# A nanobody against a GYD domain protein, swap by swap

The surface this nanobody covers is mostly helix, with small alanines and larger hydrophobic side chains lying among charged residues. It belongs to a GYD domain-containing protein from Devosia sp., and the sequence shown may be just one domain of that protein.

Target sequence: MPKYIALIHRTDQGRKTLKDGPARLDASKSLAAKFNCTLTDFYYTVGQYDQIAIIEAPDELSAAKCKSAVEAIGAIHMSQMRLFDVDEYRAIAAAI

Starting nanobody: QVQLVESGGGLVQPGGSLRLSCAASGFPLDLFNMGWFRQDPGKEREFVAALDLVNDTPAYADSVKGRFTISRDNAKNTLYLQMNNPKPEDTAVYYCARMLSLDIEKLTYYVDYWGQGTQVTVSS

In silico complex, binder last:
Amino acid sequence: MPKYIALIHRTDQGRKTLKDGPARLDASKSLAAKFNCTLTDFYYTVGQYDQIAIIEAPDELSAAKCKSAVEAIGAIHMSQMRLFDVDEYRAIAAAI
Amino acid sequence: QVQLVESGGGLVQPGGSLRLSCAASGFPLDLFNMGWFRQDPGKEREFVAALDLVNDTPAYADSVKGRFTISRDNAKNTLYLQMNNPKPEDTAVYYCARMLSLDIEKLTYYVDYWGQGTQVTVSS
């Protein structure tokens, strides 16, 4: 199943309401499931980003719906990138 | 910006009816668990009704079952509470709420946004 990384910054509201974080993570998992996506990994970070997540989605449209729904919580903004594992990359490399 | 604005409150006779509205902005209302709560002066807010995000399944407090109906209109991004056969004990400020979690069987929830409230007064 296609995998995506979410690179996440908190909004001003997200920073002011850090205690809601665990409930927001649970809400994000529920929203992801609504669009056939699965949050497989999640980390709070120190550095350039505030959070990162790995998401499995059947296609780019599902991943985009998931991103939009989770952002509608109002606590984060994210950038998504499609991930290719080593085996997927071998198929790409063989075709060029 | 997330915003919830209630309207439709006022004075109603026992046995009459009243419909409350909650206009949501800044988010699609159908992506979240939504609920109605009420508060008597000097008391804590109490649960009235909710719609579950997953199934759009309604849940009601025992005191309002069979009399109140929760619904939503996704095209208008608006939540409703239809109050039929109101009683004097239903007099309260009614609040719209967005919930990050809701378990309708255990009746547990986590509210992240409240509306400003609308007064409902049922004449005695």

Residues are numbered sequentially along each chain, without an antibody numbering scheme. Every structure and outcome here is computed, with no assay behind it.

At the start, the binder's CDR1 loop sets L31 against target K34, F35 and A69, and F32 against target A72 and I73. From CDR3, R98 hydrogen-bonds to the backbone of target A72 and I73, L100 rests on target A23, R24 and A27, and Y110 lies along target D20 and A23, with a hydrogen bond to D20.

All swaps are in the binder. Each variant is made from, and compared with, the best design so far, called the parent.

## R98M

What happens when methionine replaces the arginine at the base of CDR3? Predicted binding is sharply reduced. In the parent, R98 leans on target I73 and donates hydrogen bonds to the backbone of A72 and I73. Methionine is long and flexible but has no such donors, which probably explains why the variant cannot be placed reliably on the target.

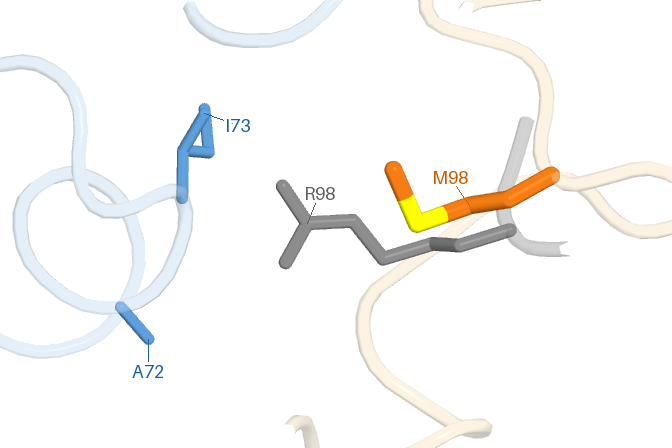
R98M beside target A72 and I73, with the old side chain in gray, the new one in orange and the target's residues in blue. Only one of the repeated predictions is pictured each time, with dashes for its possible hydrogen bonds; a bond that most other predictions lack is treated as absent in the text.

## L53I/E105K

How does a leucine-to-isoleucine swap in CDR2 fare alongside a charge reversal in CDR3? Predicted binding is essentially unchanged. Binder L53 only grazes target L31 and K34, and isoleucine gives up that touch. Position 105 makes no lasting contact with either charge. Little seems to be at stake, and the parent stays.

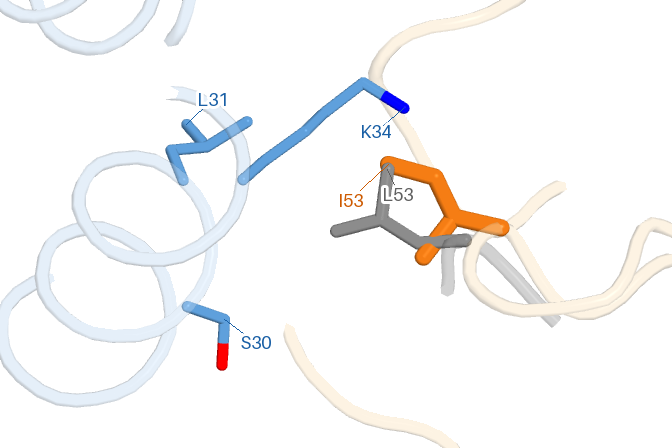
L53I near target S30, L31 and K34.

## G26L/Y110D

What follows from leucine at CDR1 position 26 and aspartate at CDR3 position 110? The pair is predicted to be strongly deleterious, and no dependable complex emerges. Binder G26 only brushes target A72, whereas Y110 covers D20 and A23 and hydrogen-bonds to D20. Aspartate removes the ring and could repel D20, though replacing a flexible glycine may also strain CDR1.

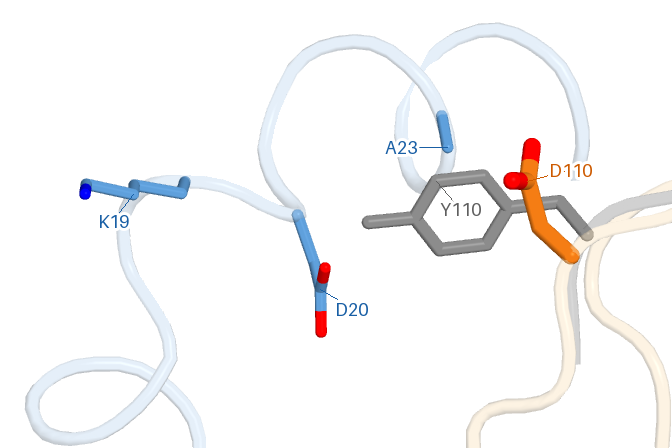
Y110D with target K19, D20 and A23.

## F32L/L100W

Suppose position 32 shrinks to leucine while position 100 grows to tryptophan: what then? Predicted affinity falls steeply, leaving the binder's placement uncertain. The parent's F32 sits against target A72 and I73, and its L100 against A23, R24 and A27. Tryptophan may be too bulky to lie so close to that helix, but this variant cannot separate the two swaps.

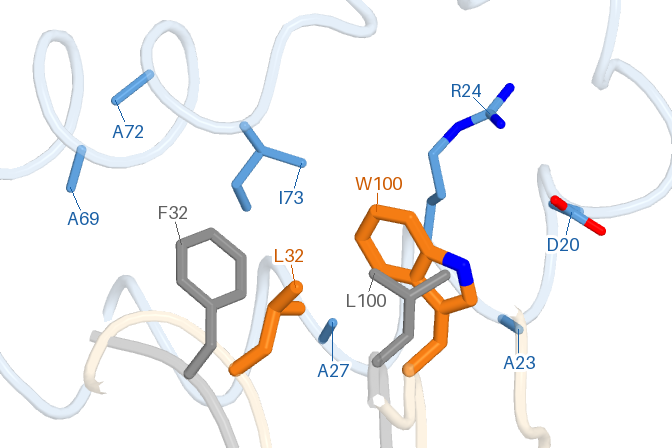
L100W and F32L with target A23, R24, A27, A72 and I73.

## F32E

What does glutamate do at CDR1 position 32? It is predicted to diminish binding greatly, and the model settles on no clear arrangement. The parent's phenylalanine meets the nonpolar side chains of target A72 and I73. A carboxylate there would likely shed water without gaining a compensating partner.

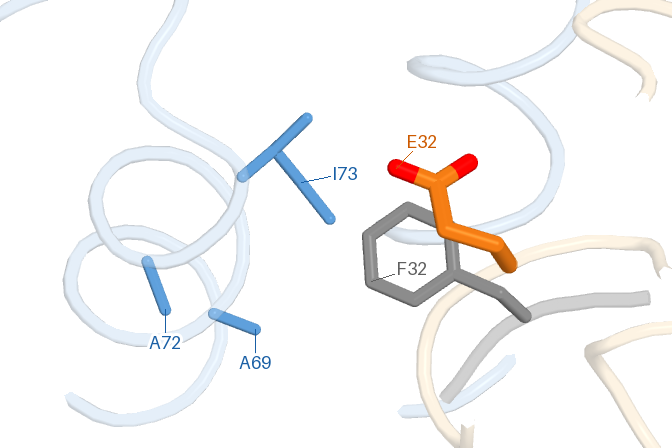
F32E beside target A69, A72 and I73.

## F32Y/L53I/L100M/Y110F

How do conservative swaps across all three loops add up? They are predicted to be highly deleterious, with no trustworthy model of the complex. Y32 brings a hydroxyl toward target A72 and I73, M100 changes the shape offered to A23, R24 and A27, and F110 lacks the hydroxyl that can bond to D20. I53 alters only a marginal contact. Chemical similarity is no guarantee, although no single swap can be blamed.

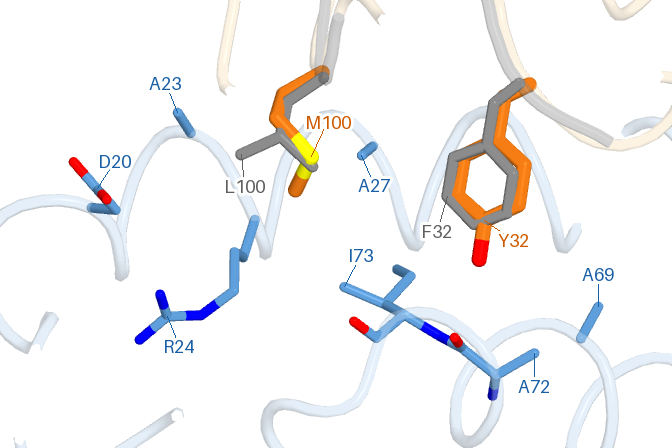
L100M and F32Y with target A23, R24, A27, A72 and I73.

## R98F

How does an aromatic ring compare with arginine at position 98? Predicted affinity falls a long way, and the docking becomes unreliable. Phenylalanine could in principle cover target I73, but like methionine it cannot hydrogen-bond to the backbone of A72 and I73. The two results suggest that hydrophobic bulk cannot replace arginine's polar tip.

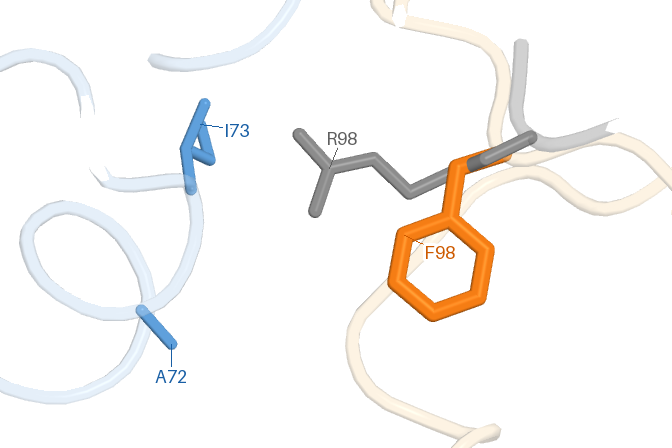
R98F beside target A72 and I73.

## N33S

What comes of trading asparagine for serine in CDR1? The swap is predicted to be neutral. Neither side chain at position 33 keeps in contact with the target. Nearby, binder L31 loses its contact with target K34 at no evident cost. The parent keeps N33.

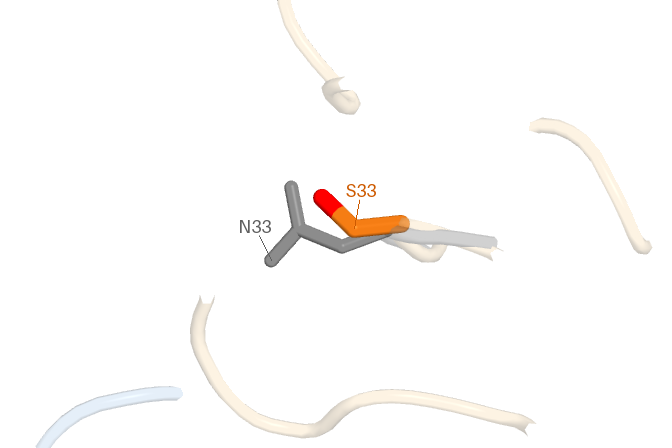
N33S, with no target residue close enough to be drawn.

## L31I/F32N/L53F/Y110S

What results from changing positions 31, 32, 53 and 110 together? Predicted binding is drastically reduced, and the variant finds no convincing position. The small polar N32 and S110 replace rings that cover target A72 and I73, and D20 and A23, respectively. I31 reshapes the contact with target K34, F35 and A69, while F53 adds bulk at the rim. Lost nonpolar surface is a plausible cause, but the effects are entangled.

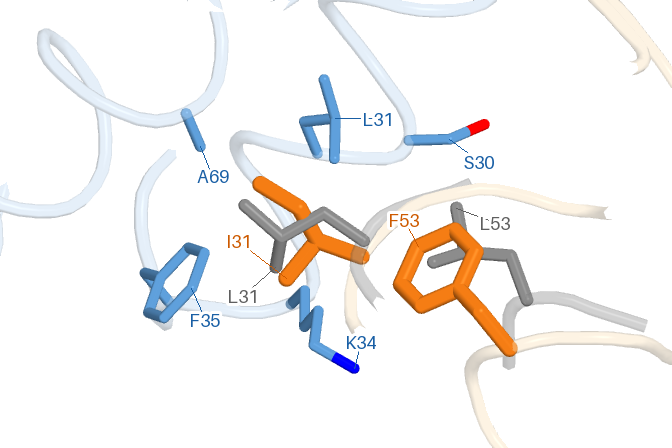
L31I and L53F, laid onto the parent's pose, with target S30, L31, K34, F35 and A69.

## L100V

What is the effect of valine at CDR3 position 100? This swap is predicted to diminish binding severely, and the complex is no longer well defined. Leucine reaches across target A23, R24 and A27. Valine is a carbon shorter and branches next to the backbone, so it probably fits that surface poorly. Being hydrophobic appears insufficient here.

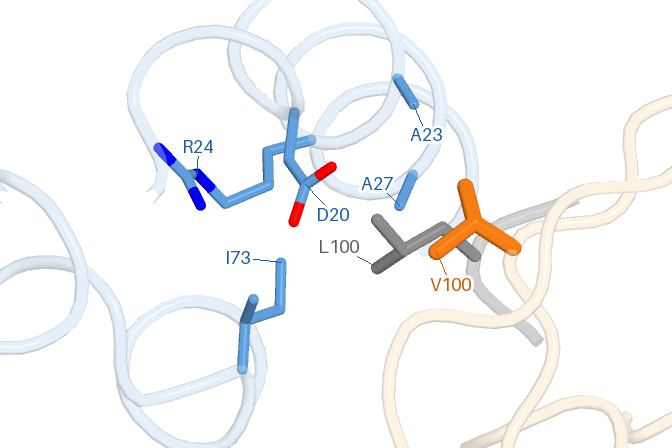
L100V, laid onto the parent's pose, with target A23, R24 and A27.

## L31M

How does methionine serve at CDR1 position 31? Predicted affinity falls. M31 still meets target F35 and A69 but loses leucine's contact with K34. That contact also disappears in the neutral N33S variant, so its loss is an incomplete explanation. The unbranched, more flexible methionine may simply fit less snugly.

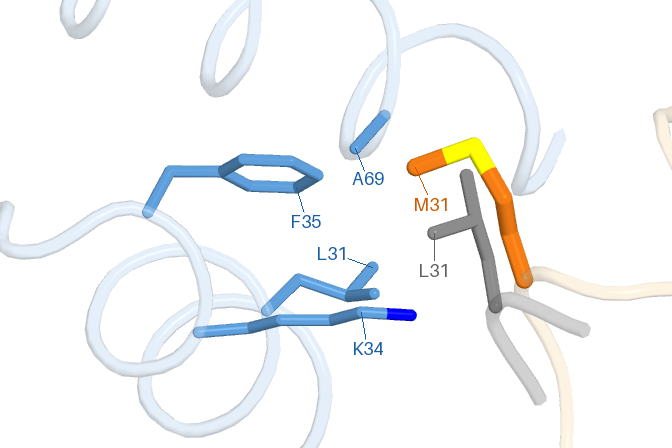
L31M among target L31, K34, F35 and A69.

## S101R

What changes when arginine replaces serine at CDR3 position 101? The swap is predicted to boost binding. Serine has no sustained contact with the target, while arginine extends along target A23 and D26 and forms a salt bridge with D26. Its length and positive charge seem well matched to this acidic spot on the helix. The variant becomes the parent.

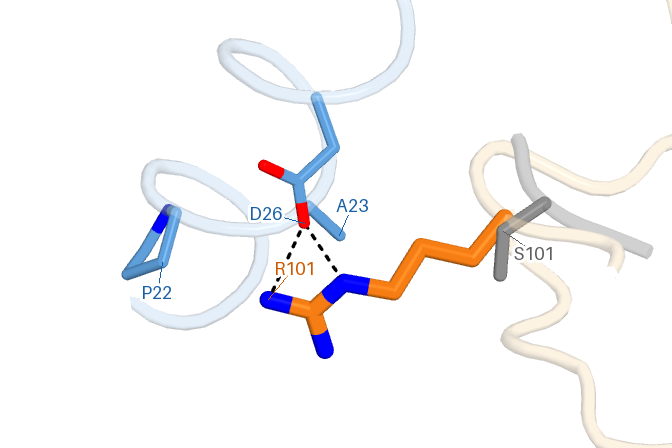
S101R with target P22, A23 and D26.

## F32L/E105K

With R101 in place, how do leucine at 32 and lysine at 105 perform? Predicted binding is improved, and both swaps are carried forward. The contacts do not explain the gain: L32 only skims target I73, where phenylalanine lay against A72 and I73, K105 stays clear of the target, and binder L31 loses its contact with target K34.

Neither swap can take the credit alone. Still, a ring at 32 is evidently dispensable in this design, which casts more suspicion on tryptophan in the earlier F32L/L100W.

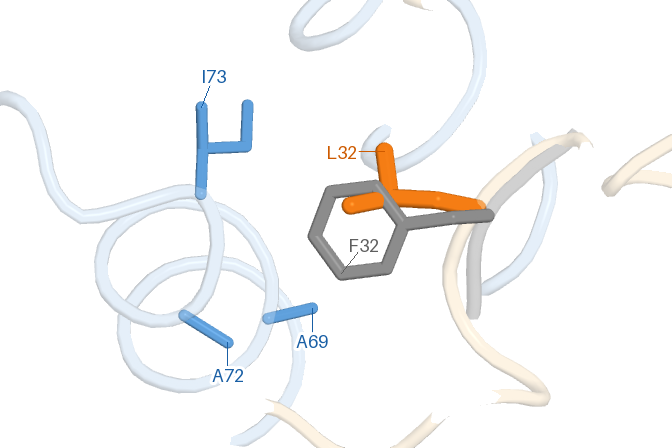
F32L beside target A69, A72 and I73.

## R101S

What if position 101 now returns to serine? Predicted binding is reduced. The contacts with target A23 and D26 vanish, along with the salt bridge to D26. This reversal supports a contribution from the arginine itself, even with L32 and K105 present, and the parent keeps R101.

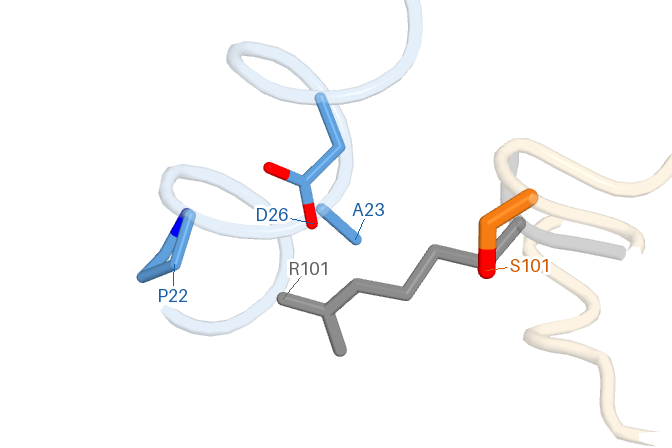
R101S with target P22, A23 and D26.

## F27V/R101F

What do valine at CDR1 position 27 and phenylalanine at 101 do together? They are predicted to be strongly deleterious, and the model cannot dock the variant with confidence. Phenylalanine has no charge to pair with target D26. Binder F27 has only a glancing contact with target A72, but may support the shape of CDR1. The drop exceeds that of R101S, so more than the missing salt bridge is probably involved.

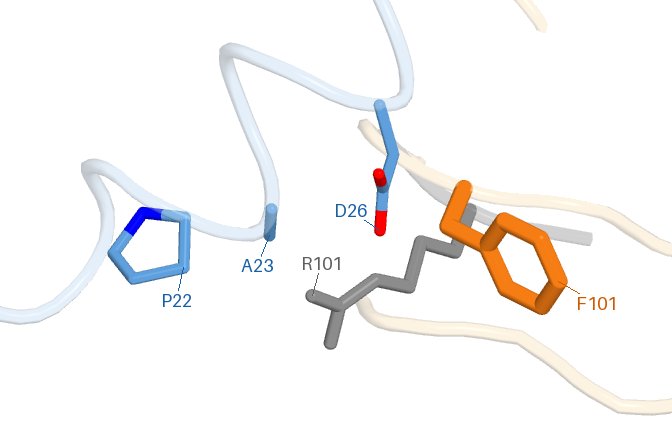
R101F with target P22, A23 and D26.

## L29I/N55K/P58A/Y113L

How does the parent respond to one swap in CDR1, two in CDR2 and one in CDR3? The set is predicted to be beneficial and is carried into the new parent. None of the new side chains holds a contact with the target, and of the old ones only Y113 comes near, brushing target Q13.

The differences appear elsewhere. Binder L31 gains contacts with target A72 and I73, while binder L53 loses a contact with target S30 and a backbone hydrogen bond to K34. The loops may have settled differently, but no individual swap can be credited.

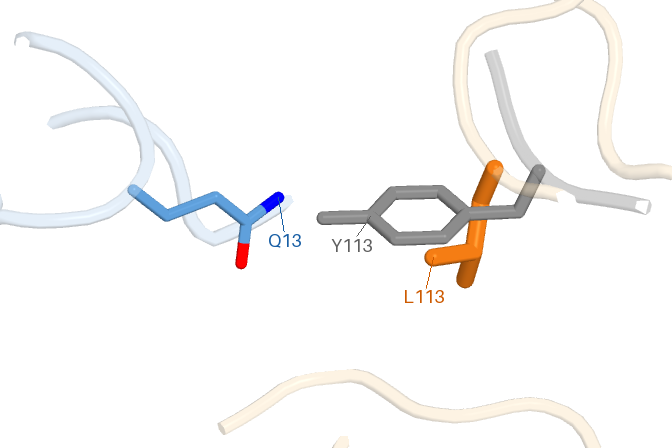
Y113L near target Q13.

## R101K

What difference does lysine make in place of arginine at 101? Predicted affinity falls, so arginine stays. Lysine still lies against target A23 and forms the salt bridge with D26, but binder Y110 loses the hydrogen bond it makes to the target's K19 backbone in the parent. Positive charge is apparently only part of the requirement, and arginine's broad, flat tip may position CDR3 better.

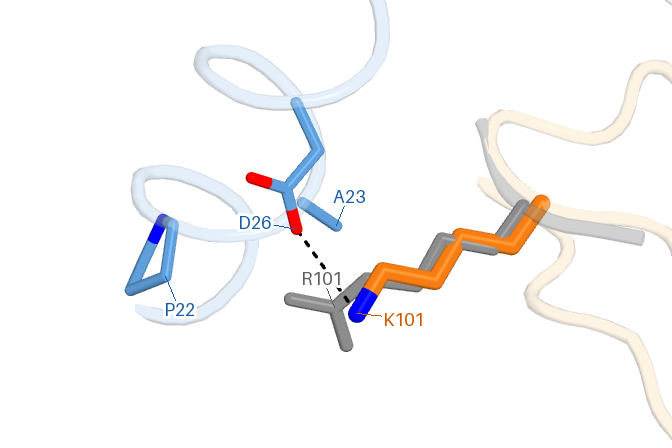
R101K with target P22, A23 and D26.

## L31V/L100F/R101A/Y110L

What happens with nonpolar replacements at 31, 100, 101 and 110? Predicted binding is greatly reduced, with no credible complex remaining. V31 has less reach toward target L31, A69, A72 and I73, and F100 puts a rigid ring where leucine meets A23, R24 and A27. A101 cannot pair with target D26, nor can the L110 side chain hydrogen-bond to K19 or D20. Any of these changes could contribute.

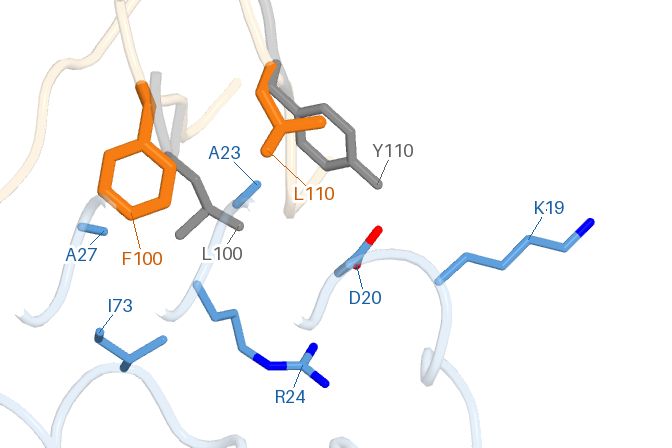
L100F and Y110L, laid onto the parent's pose, with target K19, D20, A23, R24 and A27.

## G26T/P28V

How does CDR1 respond to threonine at 26 and valine at 28? The pair is predicted to diminish binding considerably. T26 brushes target A72 much as glycine does, while V28 loses proline's faint contact with it. Binder D30 gains a backbone hydrogen bond to target K34, but binder L31 comes away from A72 and I73. Glycine and proline have unusual backbone preferences, so replacing them may reshape the loop that presents L31.

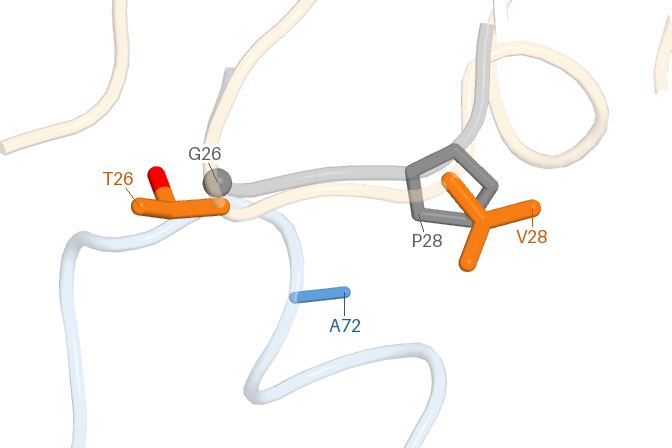
G26T and P28V near target A72.

## The resulting design

The best design overall is the L29I/N55K/P58A/Y113L variant, which also inherits S101R and F32L/E105K. Its predicted binding is far better than that of the start, although the modelled interface is only moderately confident.

Final sequence: QVQLVESGGGLVQPGGSLRLSCAASGFPIDLLNMGWFRQDPGKEREFVAALDLVKDTAAYADSVKGRFTISRDNAKNTLYLQMNNPKPEDTAVYYCARMLRLDIKKLTYYVDLWGQGTQVTVSS

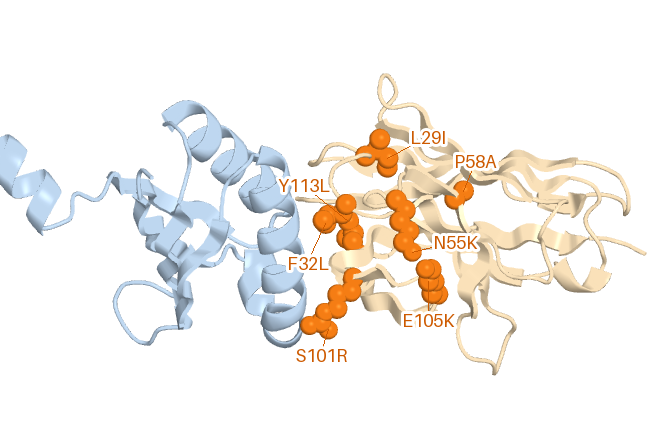
The whole final complex, with the target in pale blue, the binder in pale orange and the side chains that differ from the start as orange spheres.

## What this target wants from a binder

The predictions favor an interface carried by binder positions 31, 98, 100, 101 and 110. Leucine suits position 31, where it covers target L31, A69, A72 and I73, and position 100, where it spans target A23, R24 and A27. Arginine is preferred at 98, hydrogen-bonding to the backbone of target I73, and at 101, pairing with target D26. Tyrosine at 110 offers a ring to target D20 and A23 and hydrogen bonds to D20 and the K19 backbone, though it is only ever replaced alongside other swaps.

The same predictions argue against nonpolar residues at 98, valine at 100, methionine at 31, and serine or even lysine at 101. Position 32 accommodates phenylalanine or leucine, but glutamate is disfavored. Binder G26 and P28 are best left together, probably for the sake of loop shape. There is more freedom at positions with little target contact, such as 33, 53 and 105, while the side chains that meet the target's helices appear to need the right shape as well as the right chemistry.